Interviewer: The target is a bacterial MobC family plasmid mobilization relaxosome protein.

Target sequence: MRKTKQIKRKEVIYSIEEWEEIKRLAEIASLKTGTYIKRISLNGKINVIDLNEVTPVMNALRIIGNNINQIAKKANEINSIYAGDIEDLKENYEDICHTLNLFLSTLPSTAA

Starting minibinder: GEEEREEFEEEKEEAIEEINEQFDEESSTLDELIAMQDDEDSEISIQLRALKRQARNLRTLLISVLRSL

Folding the sequences together gives this model.
Amino acid sequence: MRKTKQIKRKEVIYSIEEWEEIKRLAEIASLKTGTYIKRISLNGKINVIDLNEVTPVMNALRIIGNNINQIAKKANEINSIYAGDIEDLKENYEDICHTLNLFLSTLPSTAA
Amino acid sequence: GEEEREEFEEEKEEAIEEINEQFDEESSTLDELIAMQDDEDSEISIQLRALKRQARNLRTLLISVLRSL
């Protein structure tokens, strides 16, 4: 029974500018371009230059702000604040803190 | 490279500015609610001040996370 080396071949399309940048980065690292691509794709992180990971947090803060404004409007109308509304806001802040702490624990620069 | 890094830093600073504005508005509204309480030792007054501290702690954490990127 013949042993077949399992490999996968994949074509990736770059613009001219993208390819020249990849070549430049590989030269800086003293690697052949193909070796650089393979190493960075295996060891790299996709979310390096993107704020998409925090967008849900910013959206949740806007919702909390709206809820606080609604509580203030009601308080001005009836001169009363409900403890349940405050508890809901506390829970919302706690959920966001939890999400941020989980995200922070996934960052490579937080090796504490 | 450097151009992408500069654009990211600008986007990050814009996000921090928006976050600070949002928290400033929330803090101002919470201060109004606290000022409406006649008894600073009431359960509602205590809860409002605790909420304001929680929001401040979240603000510090979020900005710290963004600046670590």
């Amino acid at each position: 029974m013949r042993k077949t080396k399992q490999i996968k071949r994949k074509e990736v399309i770059y613009s001219i500018e993208e390819w020249e940048e990849i070549k430049r980065l590989a030269e800086i690292a003293s690697l052949k371009t193909g070796t650089y691509i393979k190493r960075i794709s295996l060891n790299g992180k996709i979310n390096v230059i993107d704020l998409n990971e925090v967008t849900p947090v910013m959206n949740a803060l806007r919702i909390i702000g709206n809820n606080i404004n609604q509580i203030a409007k009601k308080a001005n109308e009836i001169n009363s604040i409900y403890a349940g509304d405050i508890e809901d806001l506390k829970e919302n802040y706690e959920d966001i803190c939890h999400t941020l702490n989980l995200f922070l624990s996934t960052l490579p620069s937080t090796a504490a | 490279g450097e151009e992408e890094r500069e654009e990211f830093e600008e986007e990050k600073e814009e996000a921090i500015e928006e976050i600070n504005e949002q928290f400033d508005e929330e803090s101002s509204t919470l201060d109004e609610l606290i000022a409406m309480q006649d008894d600073e030792d009431s359960e509602i007054s205590i809860q409002l001040r605790a909420l304001k501290r929680q929001a401040r702690n979240l603000r510090t954490l979020l900005i710290s996370v963004l600046r670590s990127l």

Designer: However plausible, all structures and binding effects here are computed, not measured.

Interviewer: Would E26Q/L58I make a stronger or weaker binder?

Designer: Stronger, by prediction, so this becomes the running best. Binder Gln26 keeps glutamate's hydrogen bond to target Tyr93 and adds one to the target's Leu61 backbone, plausibly because an amide can donate as well as accept. Binder Ile58 still touches target Tyr93 and Cys97 but loses Ile96. Neither substitution can be credited alone.

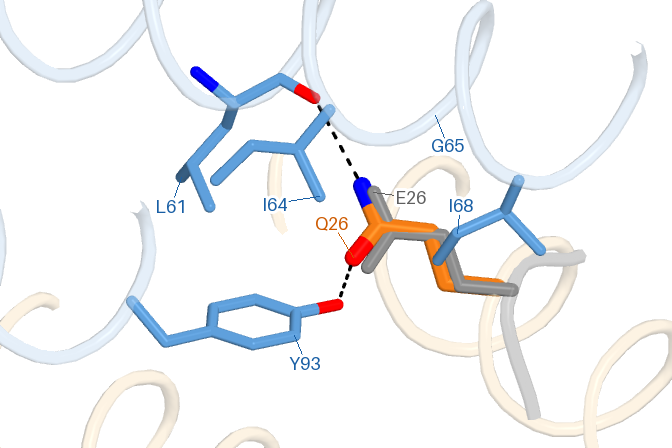
E26Q near target Leu61, Ile64, Gly65, Ile68 and Tyr93, with the old side chain gray, the new orange and target residues blue. Each close-up shows one of several predicted models, with close polar atoms joined by dashes; the text follows the consensus of the predictions, so the two can differ.

Interviewer: Is N57A/L61T an upgrade over the running best?

Designer: No, it's a predicted downgrade. Binder position 57 has no steady contact either way. The binder's Leu61 reaches target Leu100 and Leu104, while the shorter threonine reaches only Leu100, which may contribute.

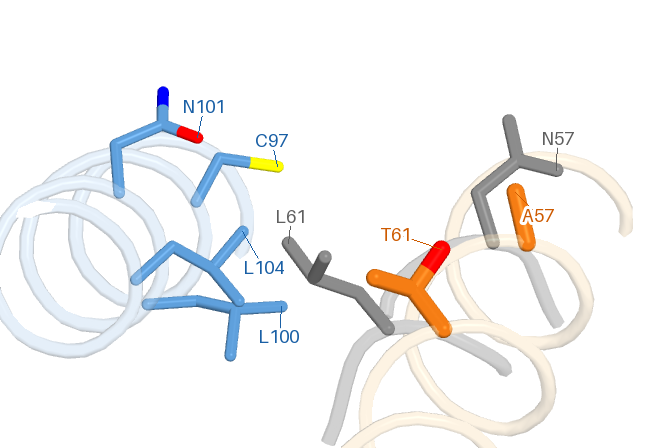
L61T and N57A with target Cys97, Leu100, Asn101 and Leu104.

Interviewer: Is A15I/T29G/Q37E/V65T likely to hurt the interaction?

Designer: No, it's predicted to help, and becomes the running best. Binder Ile15 lies against target Leu51 and Val54, where alanine touched Met58, so added hydrophobic bulk may pay. Binder Gly29 gives up a hydrogen bond to target Asn69, and binder Thr65 keeps target Leu104 but loses Phe103. Binder position 37 remains peripheral.

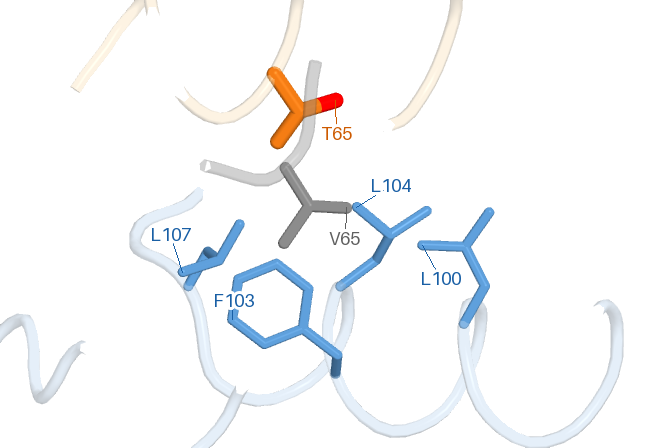
V65T with target Leu100, Phe103, Leu104 and Leu107.

Interviewer: Does F8T/E11N/Q22R/F23Q do anything to binding?

Designer: Not really; it's predicted to be neutral, so the running best stays. Binder positions 8 and 11 largely let go of target Leu51, and position 23 leaves target Leu61. Binder Arg22 picks up that leucine, perhaps compensating.

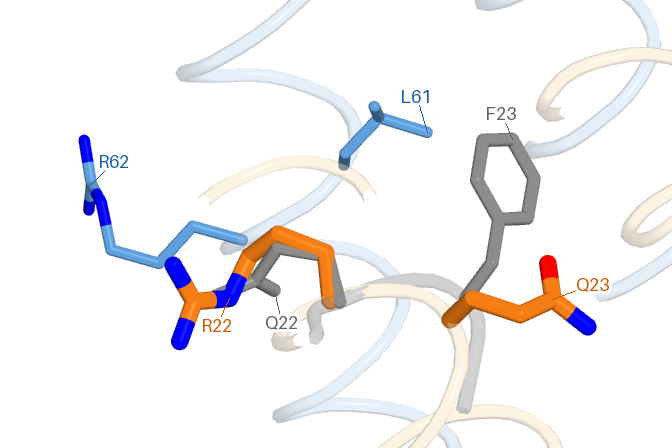
Q22R and F23Q with target Leu61 and Arg62.

Interviewer: Stronger or weaker with F8L/E11R/E37V/I58R?

Designer: Weaker, in the prediction. Binder Arg58 trades target Ile96 for Leu100, bringing charge into a hydrophobic patch, a likely cost. Binder Leu8 loses target Ile49, although binder Arg11 gains a hydrogen bond to target Asn52.

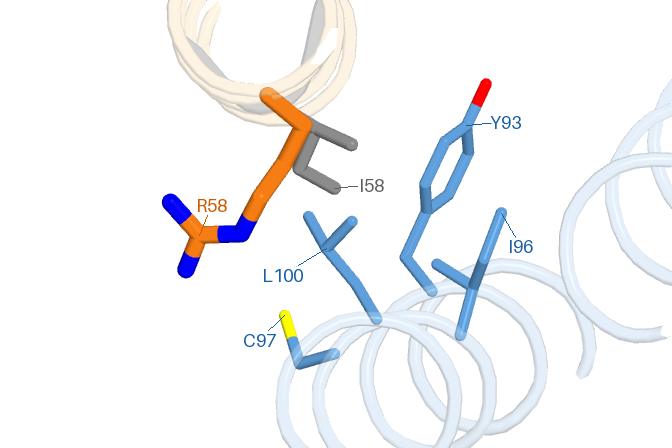
I58R with target Tyr93, Ile96, Cys97 and Leu100.

Interviewer: Would E11D/Q47L/L51F/L69F be an upgrade?

Designer: No, it's a sideways move in predicted binding. The binder's new rings reach further, Phe51 to target Ile86 and Phe69 to target Asn47 and Pro108. But binder Leu47 cannot keep glutamine's hydrogen bond to target Glu87, and binder Asp11 only grazes target Leu51. Gains and losses may cancel.

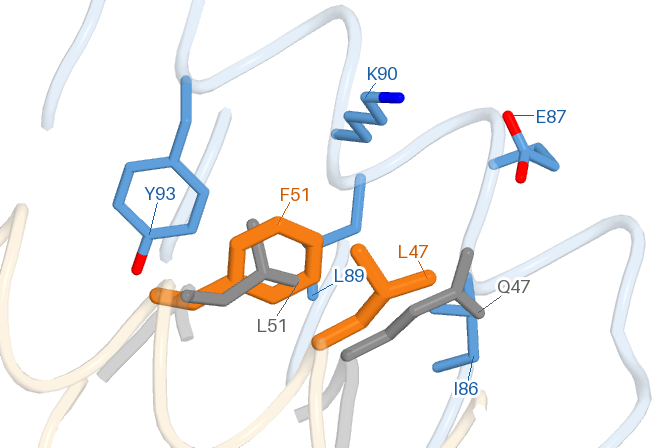
L51F and Q47L with target Ile86, Glu87, Leu89, Lys90 and Tyr93.

Interviewer: Might R56A/L61T hurt the interaction?

Designer: No, predicted binding stays about the same. Binder position 56 has no steady contact either way. In this running best, the binder's Leu61 rests only on target Leu100, which threonine also manages. That may explain why L61T is tolerated here, though its partner substitution differs too.

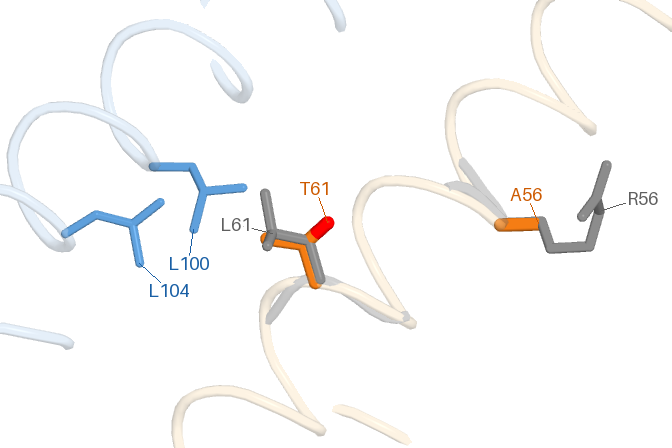
L61T and R56A with target Leu100 and Leu104.

Interviewer: Does L33I/A55F affect binding at all?

Designer: Yes, it's predicted to weaken it. Binder Ile33 adds target Ile68, and binder Phe55 adds target Ile64 while staying against Tyr93. Yet hydrogen bonds disappear between binder Gln26 and target Tyr93, and between binder Gln47 and target Glu87. The larger ring may crowd the tyrosine.

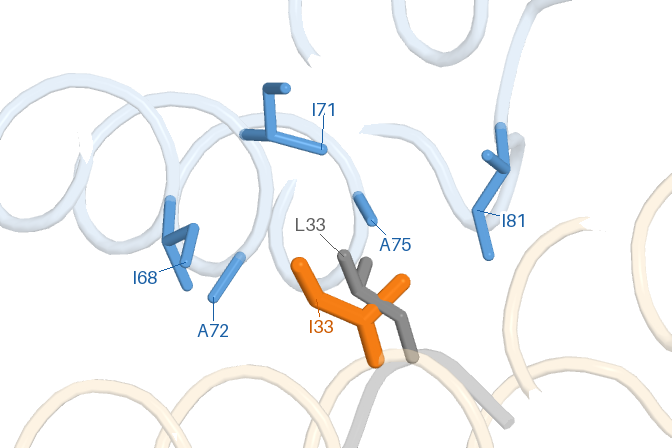
L33I with target Ile68, Ile71, Ala72, Ala75 and Ile81.

Interviewer: Would you call F8W/F23Y/L51E/I58E stronger or weaker?

Designer: Far weaker by prediction, with no reliable placement on the target. In the running best, binder Leu51 sits against target Leu89, Lys90 and Tyr93, and binder Ile58 against target Ile96 and Cys97. Burying glutamates there is probably costly, though the aromatic substitutions could also matter.

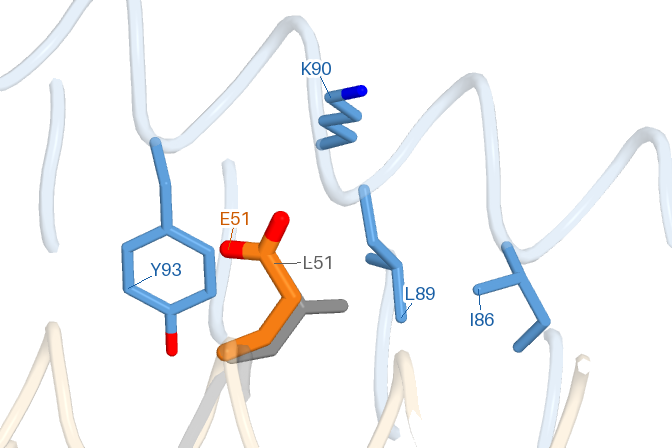
L51E, laid onto the earlier design's pose, with target Ile86, Leu89, Lys90 and Tyr93.

Interviewer: Does E18Y/E32V/L48N/L62D improve on the running best?

Designer: No, it's a large predicted downgrade, and the binding arrangement is uncertain. It removes binder Glu18's salt bridge with target Arg62 and binder Glu32's hydrogen bond to target Asn76. It also puts polar groups where the binder's leucines covered target Ile86, Leu100 and Phe103, likely a poor match.

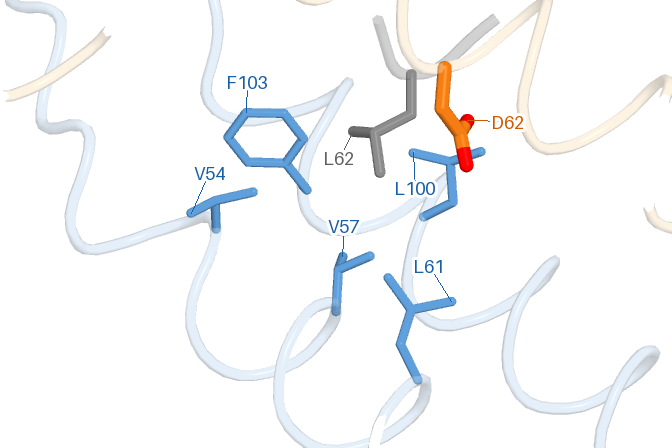
L62D, laid onto the earlier design's pose, with target Val54, Val57, Leu61, Leu100 and Phe103.

Interviewer: Is E11K/L30K likely to do harm?

Designer: Yes, predicted binding is far worse, and the binder sits differently. Its Lys11 grazes target Thr106, where glutamate lay against target Leu51. Binder Leu30 covered target Ile68, whereas lysine finds no steady partner. Charging that hydrophobic contact may unsettle the original arrangement.

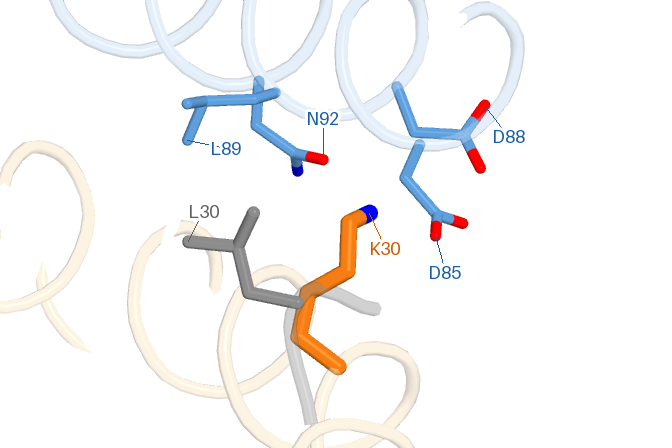
L30K, with the old binder laid onto the new pose, near target Asp85, Asp88, Leu89 and Asn92.

Interviewer: Does Q22M/I44F/Q54L/L62S change binding?

Designer: Yes, the prediction is much weaker. Binder Ser62 touches target Leu61 instead of Leu100 and Phe103, and binder Phe44 leaves target Ile81 for Asn79 and Ser80. Those hydrophobic losses seem to outweigh binder Leu54's new packing against target Leu89 and Tyr93. Binder position 22 keeps target Arg62.

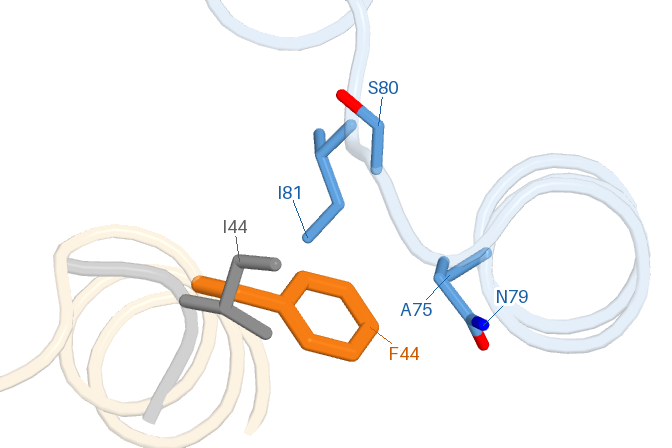
I44F, with the old binder laid onto the new pose, near target Ala75, Asn79, Ser80 and Ile81.

Interviewer: Is F8I/K12D/L48I/L69F stronger or weaker?

Designer: Weaker, as modelled. Binder Ile8 loses phenylalanine's hold on target Ile49 and Leu51, and binder Asp12 stays marginal. Binder Ile48 keeps target Ile86, and binder Phe69 adds target Asn47. Since the design containing F8T holds level, the contacts don't fully explain this drop.

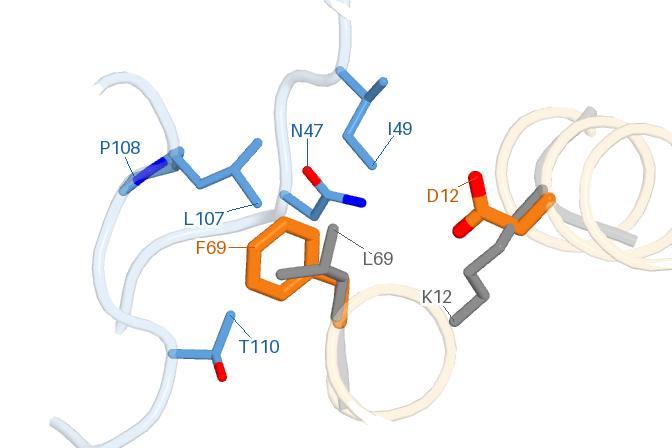
L69F and K12D, with the old binder laid onto the new pose, near target Asn47, Ile49, Leu107, Pro108 and Thr110.

Interviewer: Is E18D/E32K/L33Y/L62F an upgrade?

Designer: No, it's a steep predicted downgrade, without a dependable pose. Aromatic rings may be too large where binder Leu33 fits target Ile71, Ala72 and Ile81, and binder Leu62 fits target Leu100 and Phe103. The binder glutamates that engage target Arg62 and Asn76 change too, so the cause is unresolved.

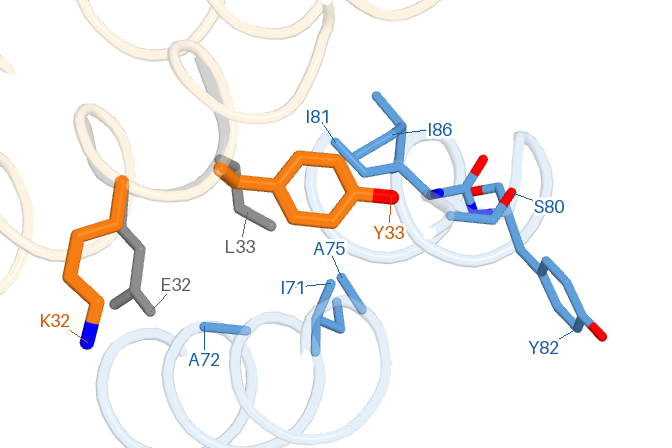
L33Y and E32K, laid onto the earlier design's pose, with target Ile71, Ala72, Ala75, Ser80, Ile81, Tyr82 and Ile86.

Interviewer: Could F8H/E32S/L61M/L62A hurt the interaction?

Designer: Yes, it's predicted to. Binder Ala62 loses target Phe103, binder His8 loses target Ile49, and binder Ser32 drops the hydrogen bond to target Asn76. Binder Met61 reaches target Leu104, apparently too little compensation.

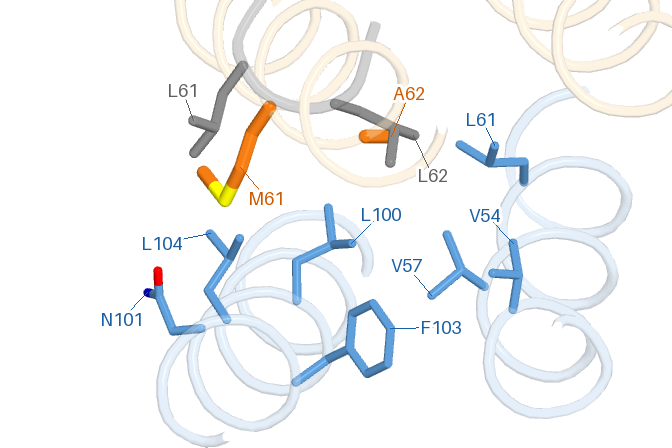
L62A and L61M with target Val54, Val57, Leu61, Leu100, Asn101, Phe103 and Leu104.

Interviewer: Does I15A/G29N do anything to binding?

Designer: Yes, it weakens predicted binding. Binder Ala15 gives up target Leu51 and Val54 and only brushes Met58, while binder Asn29 gains packing against target Ile68. This supports a role for isoleucine's bulk, without isolating it.

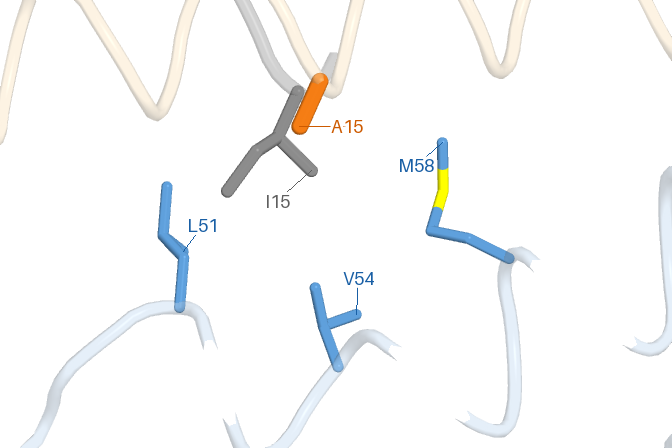
I15A with target Leu51, Val54 and Met58.

Interviewer: Which design is best overall?

Designer: The one carrying E26Q/L58I and A15I/T29G/Q37E/V65T. Its predicted binding is far better than the start's, with a confidently modelled interface.

Final sequence: GEEEREEFEEEKEEIIEEINEQFDEQSSGLDELIAMEDDEDSEISIQLRALKRQARNIRTLLISTLRSL

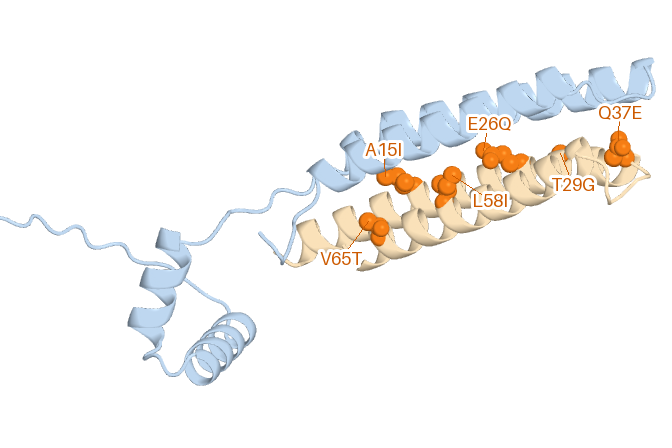
The final complex, target pale blue and binder pale orange, with side chains that differ from the start as orange spheres.

Interviewer: What does this target want from a binder?

Designer: The predictions favor two helices presenting well-fitted hydrophobic side chains. On the binder's first helix, Ile15 covers target Leu51 and Val54, Leu30 covers target Ile68, and Leu33 meets target Ile71, Ala72 and Ile81. On the second, Ile44 and Leu48 cover target Ile81 and Ile86, while Leu51 and a small Ala55 flank target Tyr93. Binder Ile58 and Leu62 continue over target Ile96, Cys97, Leu100 and Phe103.

The favored polar partners are binder Gln26 for target Tyr93 and the Leu61 backbone, binder Glu18 for target Arg62, and binder Glu32 for target Asn76.

The predictions argue against charge at binder positions 30, 51, 58 and 62, and extra bulk at 33, 44 and 55. Every design replacing binder Leu62 fares worse, whether with a smaller, polar or aromatic residue. These substitutions all come in groups, so each position's preference remains an inference.